The starting design was a 119-residue nanobody (VHH) against a DUF1330 domain-containing protein from Gammaproteobacteria. It had no well-defined position on the target, so none of its contacts could be trusted. All structures here were predicted, and the outcomes were computed from their interfaces rather than measured.

Target sequence: MKALMIIQASITDLEKFKAYSAKAPSVVQQFGGKYVCIRTESEQLEGDNDSRKIVISEWPSMDAARKFWHSHEYQEIKKLRKDAATINVYLVEKN

Starting nanobody: QVQLVESGGGLVQPGGSLRLSCAASGSLFSLFEMGWYRQAPGEQRESVASMKNDGTINYADSVKGRFTISRDNAKNTVALQMNSLKPEDTAVYYCHAELLGWIDDVNYWGQGTQVTVSS

Predicted structure:
């Protein structure tokens, strides 16, 4: 079963976040993920106001996404975005 | 990270052919947008050919009908077949790879291979 990593993010320090953004795509790709929604417009249709960006990556399995998330490679680059964004990340299995 | 290594450049007469090849390191090569750029002395680097991961291909007008880009995902290679070469095709040719990113797309470049078209 494929998996989706769903990210809701507000970038609060663009210059600091750029270091993360330069490295993250290659680490995602290294572990078998691909961005399927990134730098696209989103429209909130219902609910309390939430202007966070939506980013979605797709993975070949829940285990592949978990290996990425807990990898040394990702945890090192994750430090680059500390205090540069507010981020919620969900991992969900596709039907 | 991603490393790109070009080969196949050289000296050829006008009307001749060359085939450039680019080997890419890393897993899941099929996820990159791949392409070829060239740069002649004193000029800016320009796109020659590109192939998106969905197979969409674009060529610069100056090479359309003469050059063919192809990719072999099993071998992690992209190639540029260059036919009917002209002196104005003389340049350093660079392999290029691109991934979607948060701020901008992330680009990777090879070191380049020289192509010289001269009698």
């Amino acid at each position: 079963m494929k998996a989706l990593m769903i990210i809701q993010a507000s970038i609060t320090d663009l210059e600091k976040f750029k270091a993360y953004s330069a490295k993250a795509p290659s680490v995602v790709q290294q572990f078998g993920g691909k961005y399927v929604c990134i730098r696209t417009e989103s429209e909130q249709l219902e609910g309390d106001n939430d202007s966070r960006k939506i980013v979605i990556s797709e993975w070949p399995s829940m285990d592949a996404a978990r290996k990425f998330w807990h990898s040394h490679e990702y945890q090192e680059i994750k430090k680059l975005r500390k205090d540069a964004a507010t981020i919620n990340v969900y991992l969900v299995e596709k039907n | 990270q991603v490393q790109l290594v070009e080969s196949g450049g050289g000296l050829v007469q006008p009307g001749g052919s060359l085939r450039l090849s680019c080997a890419a390191s890393g897993s899941l090569f099929s996820l990159f947008e791949m392409g070829w750029y060239r740069q002649a002395p004193g000029e800016q680097r320009e796109s020659v050919a590109s192939m998106k991961n969905d197979g969409t291909i674009n060529y610069a007008d100056s090479v359309k009908g003469r050059f063919t880009i192809s990719r072999d995902n099993a071998k992690n290679t992209v190639a540029l077949q260059m036919n009917s070469l002209k002196p104005e095709d003389t340049a350093v040719y660079y392999c290029h790879a691109e991934l979607l990113g948060w701020i901008d797309d992330v680009n990777y470049w090879g070191q380049g291979t020289q192509v010289t078209v001269s009698s």

Residues are numbered sequentially along each chain, not by an antibody scheme. Each candidate was made from the best design so far, called the parent, and compared with it.

## Candidate 1: S27D

The S27D variant, mutated in CDR1, was predicted to bind about as well as the parent. Aspartate put a negative charge where a small neutral hydroxyl had been, but the nanobody's placement was uncertain with either residue, leaving no contacts to interpret. The mutation was not kept.

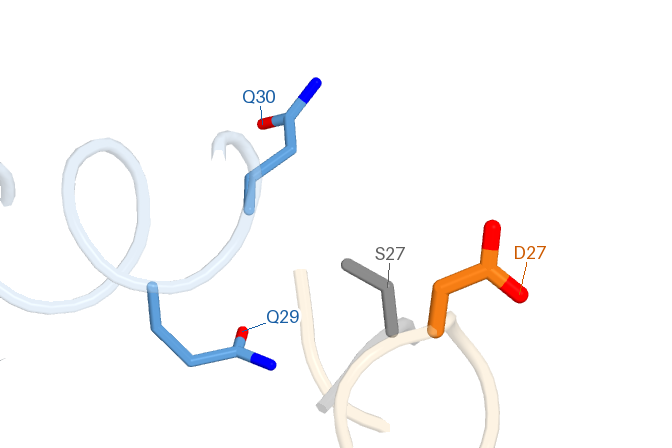
Close-up of S27D, with the old side chain in gray, the new one in orange and target residues Q29 and Q30 in blue. Throughout, dashed lines are the polar contacts of just the one model drawn; the text goes by what most predictions agree on, which may be fewer bonds.

## Candidate 2: G101T

Next came G101T in CDR3, and its predicted binding was weaker than the parent's. Neither design docked convincingly, so contacts could not explain the drop. Glycine allows backbone angles that a β-branched threonine disfavors, and the loop may have needed either that freedom or the empty space. The starting design remained the parent.

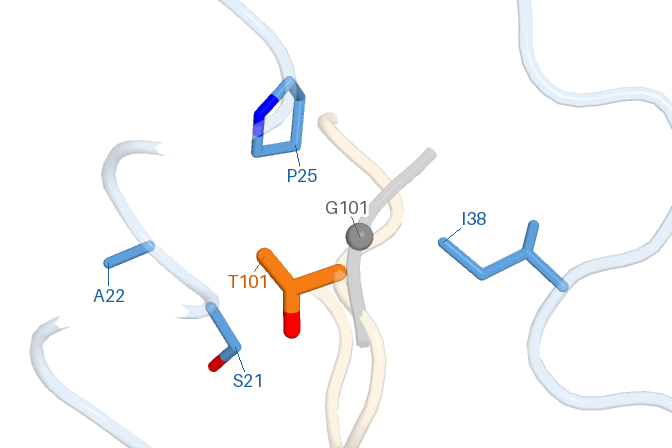
G101T, shown with target residues S21, A22, P25 and I38.

## Candidate 3: L99F and V106T

With L99F and V106T installed in CDR3, the nanobody was modelled as an inferior binder. One mutation swapped leucine for a larger aromatic ring, while the other kept valine's shape but replaced a methyl with a hydroxyl. The binding mode was unresolved before and after, and the loss could not be assigned to either mutation. Both were dropped.

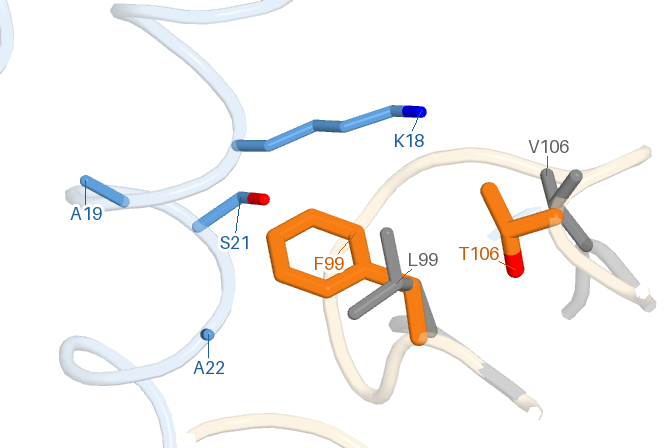
L99F and V106T in an overlay of parent and candidate, with target residues K18, A19, S21 and A22.

## Candidate 4: W102Y

For W102Y, also in CDR3, predicted affinity fell below the parent's. Tyrosine is still aromatic and can still donate a hydrogen bond, but it offers less nonpolar surface than tryptophan. That may have been the cost, although neither model gave dependable contacts to check it against. The binder kept W102.

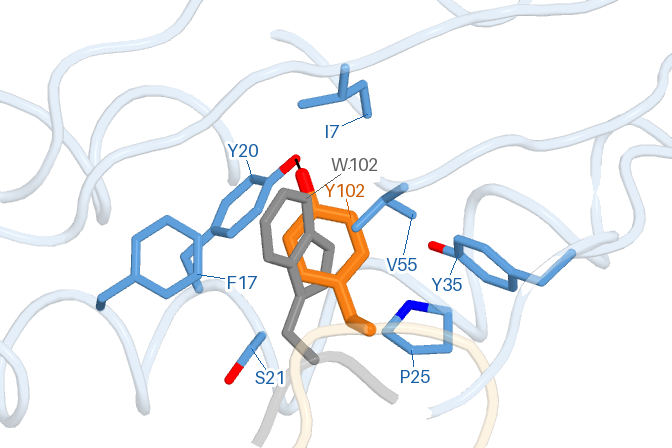
W102Y among target residues I7, F17, Y20, S21, P25, Y35 and V55.

## Candidate 5: L28N

The L28N variant, mutated in CDR1, was a stronger predicted binder than the parent. The nanobody now had a definite position, in which its N28 just grazed S26 and Q29 on a helical part of the target. Nearby, binder S30 hydrogen-bonded to target Q29, and binder L31 rested against target P25 and S26.

Such light contact from N28 hardly explained the gain alone. A reasonable inference is that a small amide suited this polar patch better than a greasy leucine and helped the loop settle. L28N was carried forward in the new parent.

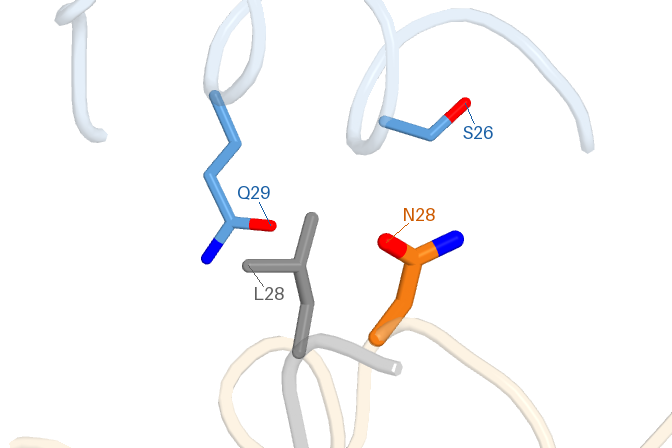
L28N in an overlay of parent and candidate, with target residues S26 and Q29.

## Candidate 6: N53D and L100W

This candidate combined N53D in CDR2 with L100W in CDR3, and its computed binding was far stronger than the parent's. Binder N53 had made no consistent contact, whereas D53 formed a salt bridge with K34 on a target strand. Binder L100 had only skimmed target P25, Y35, I38 and R39, whereas the broad ring of W100 packed against I38 in a target loop.

The nanobody also shifted. Its S27 and N28 gained hydrogen bonds from their backbones to target Q29, and N28 also bonded to that residue's backbone. In exchange, binder S30 lost its bond to Q29, and binder L31 left target P25 and S26. Both the charge pairing and the added nonpolar contact made chemical sense, but neither mutation was tested alone, so the credit belongs to the pair. Both were carried forward.

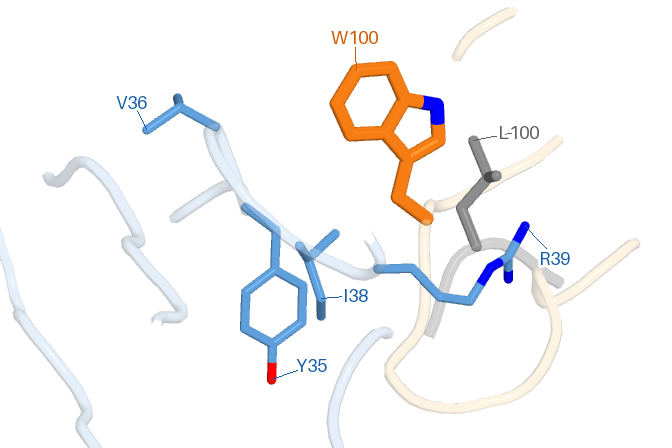
L100W, shown with target residues Y35, V36, I38 and R39.

## Candidate 7: I103V and D104K

With I103V and D104K in CDR3, the nanobody was predicted to be a far poorer binder. In the parent, I103 lay against target L14, K18 and S21, and its backbone hydrogen-bonded to target R39, which binder D104 only brushed. The candidate lost its defined placement altogether. Shortening the isoleucine could have loosened the packing, and a lysine near the arginine could have been repelled, but this pair could not separate those explanations. Neither mutation was kept.

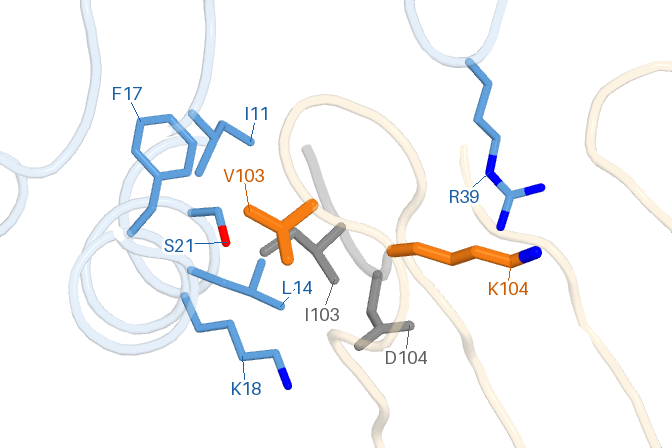
I103V and D104K, shown with target residues I11, L14, F17, K18, S21 and R39.

## Candidate 8: I103V

For I103V alone, predicted affinity dropped far below the parent's. The complex again became uncertain, so this mutation was enough to do the damage without D104K. Valine is only one carbon smaller and could in principle make the same backbone bond to target R39. That suggests isoleucine's extra reach toward target L14, K18 and S21 was what mattered. The parent was unchanged.

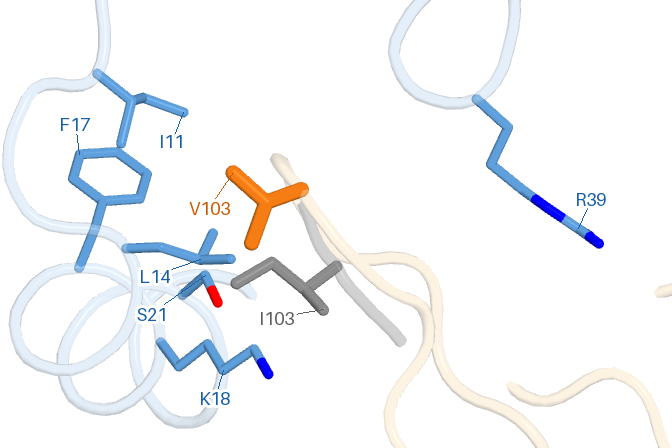
I103V, shown with target residues I11, L14, F17, K18, S21 and R39.

## Candidate 9: G101S

The G101S variant was a much weaker binder than the parent in the prediction. The CDR3 glycine had made only glancing contact with target P25, I38 and R39, yet with serine there the nanobody could not be placed reliably. As with threonine earlier, the likely problem was loop geometry or lack of room, since glycine had no side-chain contacts to lose. G101 stayed.

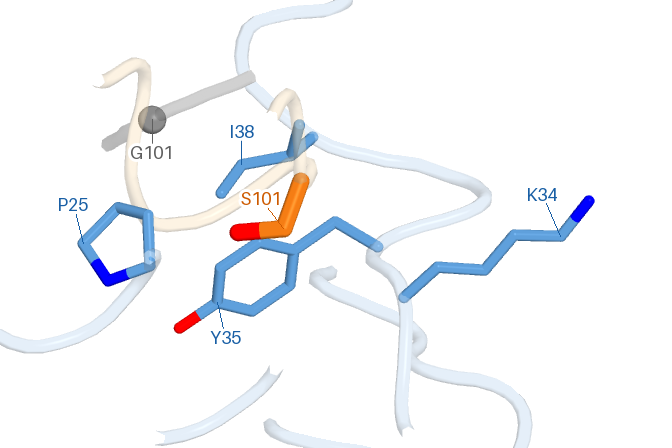
G101S overlaid on the parent's pose, with target residues P25, K34, Y35 and I38.

## Candidate 10: L31F

Here the mutation was L31F in CDR1, and modelled binding was far weaker than the parent's. Binder L31 had nestled against target Q29, G32 and K34, where a helix gives way to a short loop and a strand. With phenylalanine, no clear binding mode emerged. A larger, rigid ring probably fitted that surface less well than leucine's branched tip, and the mutation was discarded.

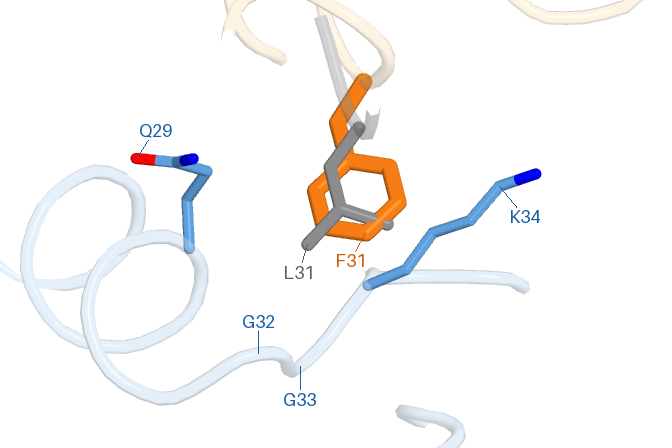
The binder's L31F, shown with target residues Q29, G32, G33 and K34.

## Candidate 11: D104Y

With D104Y installed in CDR3, the nanobody was expected to bind far less well than the parent. The aspartate had only marginal contact with target R39, so direct contacts did little to explain why the tyrosine variant had no settled position. Aspartate may have supported the loop's shape or offered a longer-range attraction to the arginine, or tyrosine may simply have been too bulky. D104 was retained.

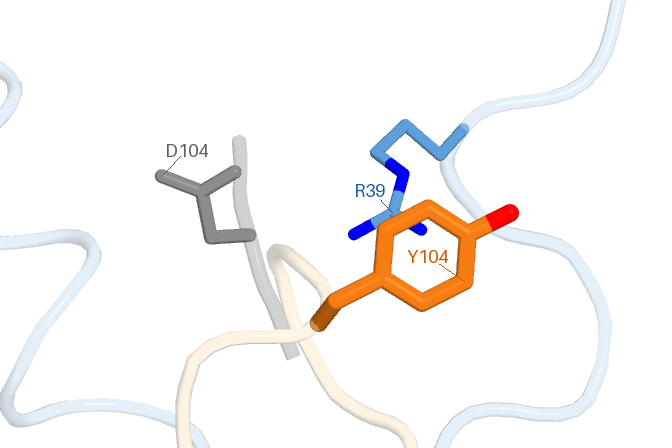
D104Y overlaid on the parent's pose, with target residue R39.

## Candidate 12: D105N

For D105N in CDR3, predicted affinity improved over the parent's. Binder D105 had formed a salt bridge with target R39, and the similarly sized but neutral N105 made a hydrogen bond to it instead. Elsewhere, binder W100 gained packing against R39, and binder N28 against target G32.

Giving up a salt bridge can sound costly, but charged groups also pay heavily for shedding water at an interface. The amide may have kept a useful polar contact at a lower price while letting the arginine lie against the tryptophan. D105N joined L28N, N53D and L100W in the parent.

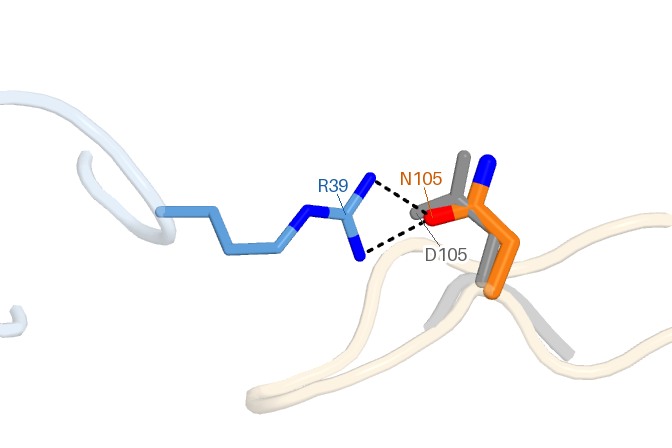
D105N, shown with target residue R39.

## Candidate 13: N28V and D104P

The variant with N28V in CDR1 and D104P in CDR3 was a far weaker predicted binder than the parent. Binder N28 had hydrogen-bonded to the backbone of target Q29 and Q30, bonded to Q29 through its own backbone, and sat against target G32. Binder D104 was still only at the fringe of target R39.

The candidate's placement was too uncertain to read. Valine has no side-chain hydrogen-bonding group, and proline restricts the backbone and removes its NH, so either could have been responsible. Both were dropped.

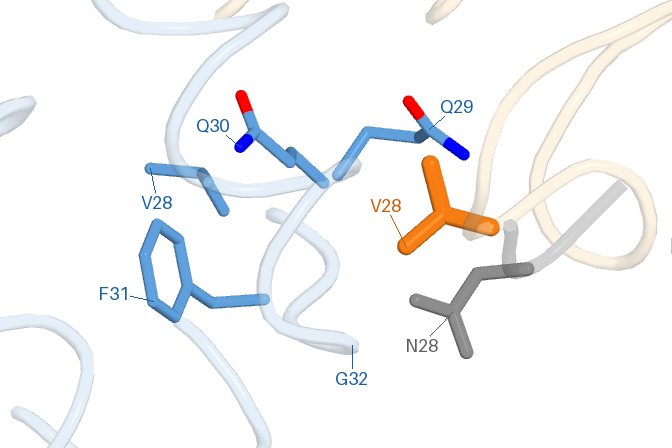
The binder's N28V overlaid on the parent's pose, with target residues V28, Q29, Q30, F31 and G32.

## Candidate 14: S27E and L31W

This candidate carried S27E and L31W, both in CDR1, and its computed binding was far weaker than the parent's. Binder S27 had hydrogen-bonded with target Q29 and the backbone of Q30, whereas E27 merely grazed Q29 and G32. Binder L31 had packed against Q29 and G32, whereas W31 found no lasting contact.

The neighboring binder N28 also lost its hydrogen bonds to target Q29 and Q30. New contacts appeared, from binder F29 to target Q29, binder S30 to the backbone of target Y35, and binder I103 to target F17, but they evidently did not compensate. Given L31F, the large ring was a plausible culprit, though S27E could have contributed. Neither was kept.

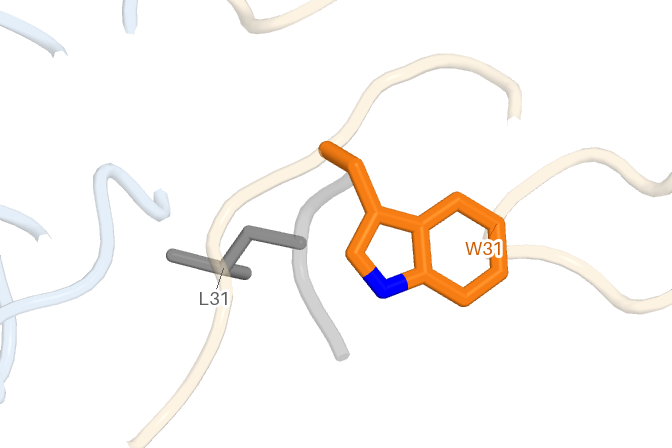
The binder's L31W in an overlay of parent and candidate.

## Candidate 15: L99M and D104W

With L99M and D104W in CDR3, the nanobody was modelled as a greatly inferior binder. Its L99 had covered the target's helical P25, S26 and Q29, while D104 scarcely reached target R39. The candidate yielded no trustworthy arrangement. D104W echoed the earlier aromatic substitution at that position, but the more flexible methionine might also have packed less well. The parent stood.

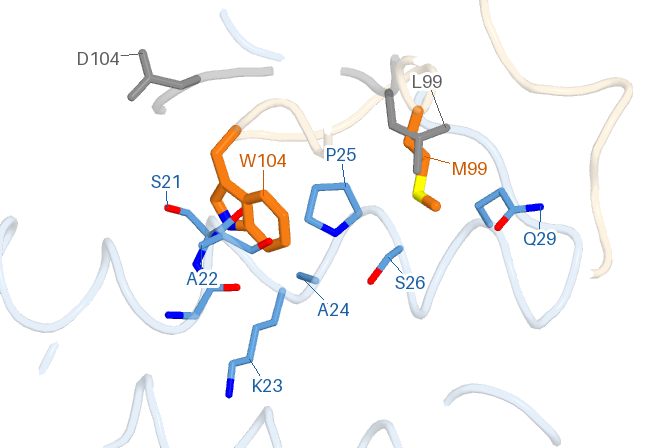
L99M and D104W overlaid on the parent's pose, with target residues including S21, A22, P25, S26 and Q29.

## Candidate 16: I103A

For I103A in CDR3, predicted affinity was sharply reduced from the parent's. In this parent, I103 packed against target L14 and S21 and held target R39 through a backbone hydrogen bond. Cutting it back to a methyl left the docking undetermined. Together with I103V, this suggested that the site needed the isoleucine's full nonpolar bulk, and I103 stayed.

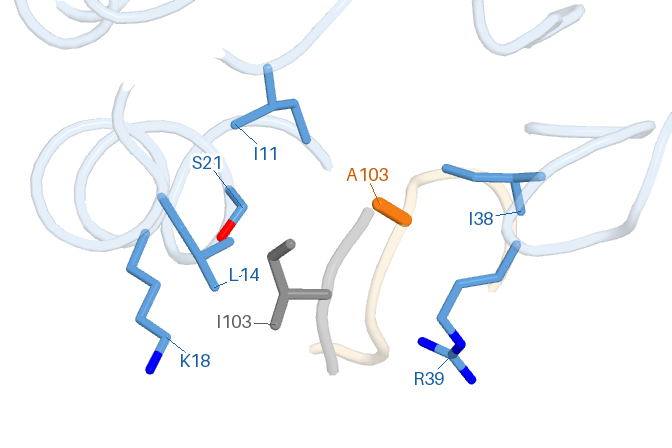
I103A overlaid on the parent's pose, with target residues I11, L14, K18, S21, I38 and R39.

## Candidate 17: G101K

The G101K variant was predicted to bind far more weakly than the parent. By this stage the backbone of binder G101 hydrogen-bonded to target R39, and with lysine there the nanobody had no reliable orientation. Charge repulsion was possible, but neutral serine and threonine had also lost, so crowding or backbone strain better fitted all three. The mutation was not kept.

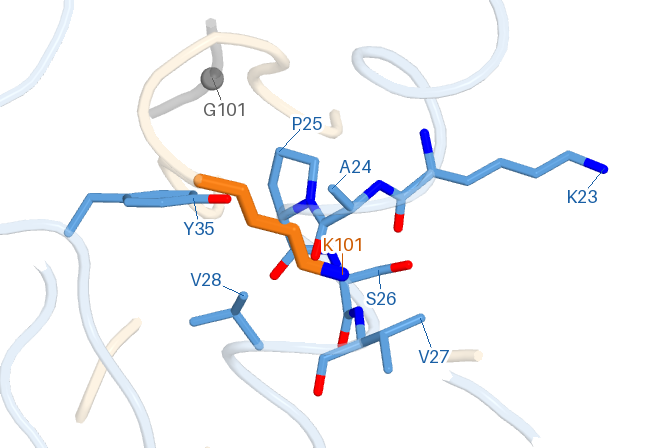
G101K overlaid on the parent's pose, with target residues including K23, P25, S26 and Y35.

## The best design and what the target wants

The best design was candidate 12, carrying L28N, N53D, L100W and D105N. It was predicted to bind far better than the starting nanobody, with a confidently modelled interface.

Final sequence: QVQLVESGGGLVQPGGSLRLSCAASGSNFSLFEMGWYRQAPGEQRESVASMKDDGTINYADSVKGRFTISRDNAKNTVALQMNSLKPEDTAVYYCHAELWGWIDNVNYWGQGTQVTVSS

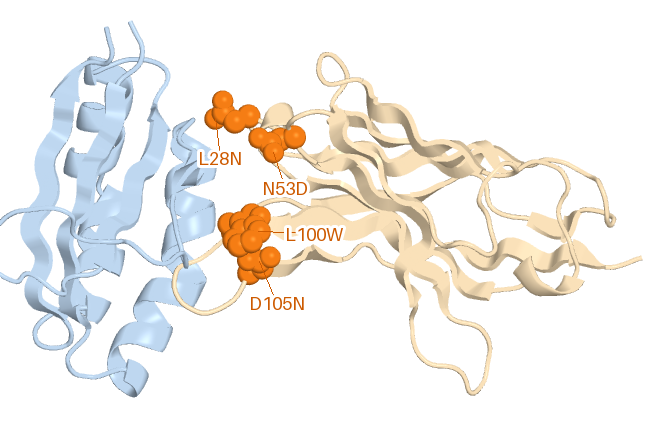
The whole final complex, with the target in pale blue, the binder in pale orange and the side chains that differ from the start as orange spheres.

The predictions favored a largely nonpolar CDR3 at the center of the interface. Binder W102 lay among target I7, A9, F17, Y20, S21, I38 and V55 and hydrogen-bonded to Y35. Around it, binder I103 met target L14 and S21, binder W100 covered target I38 and R39, and binder L99 and V106 both lay against target P25.

Polar contacts surrounded that core. Target R39 was held by the backbones of binder G101 and I103 and by N105, where a neutral amide was favored over an acid. Target K34 paired with an acid at binder position 53, though that mutation was only tested alongside L100W. In CDR1, the small polar S27 and N28 hydrogen-bonded with target Q29 and Q30, while binder L31 and F32 packed against Q29.

On the binder, the predictions argued against adding a side chain at G101, shrinking W102 or I103, and putting an aromatic ring at L31 or D104. They also favored asparagine over a nonpolar residue at position 28. L99 and V106 were only changed in losing pairs, so keeping them is the cautious choice.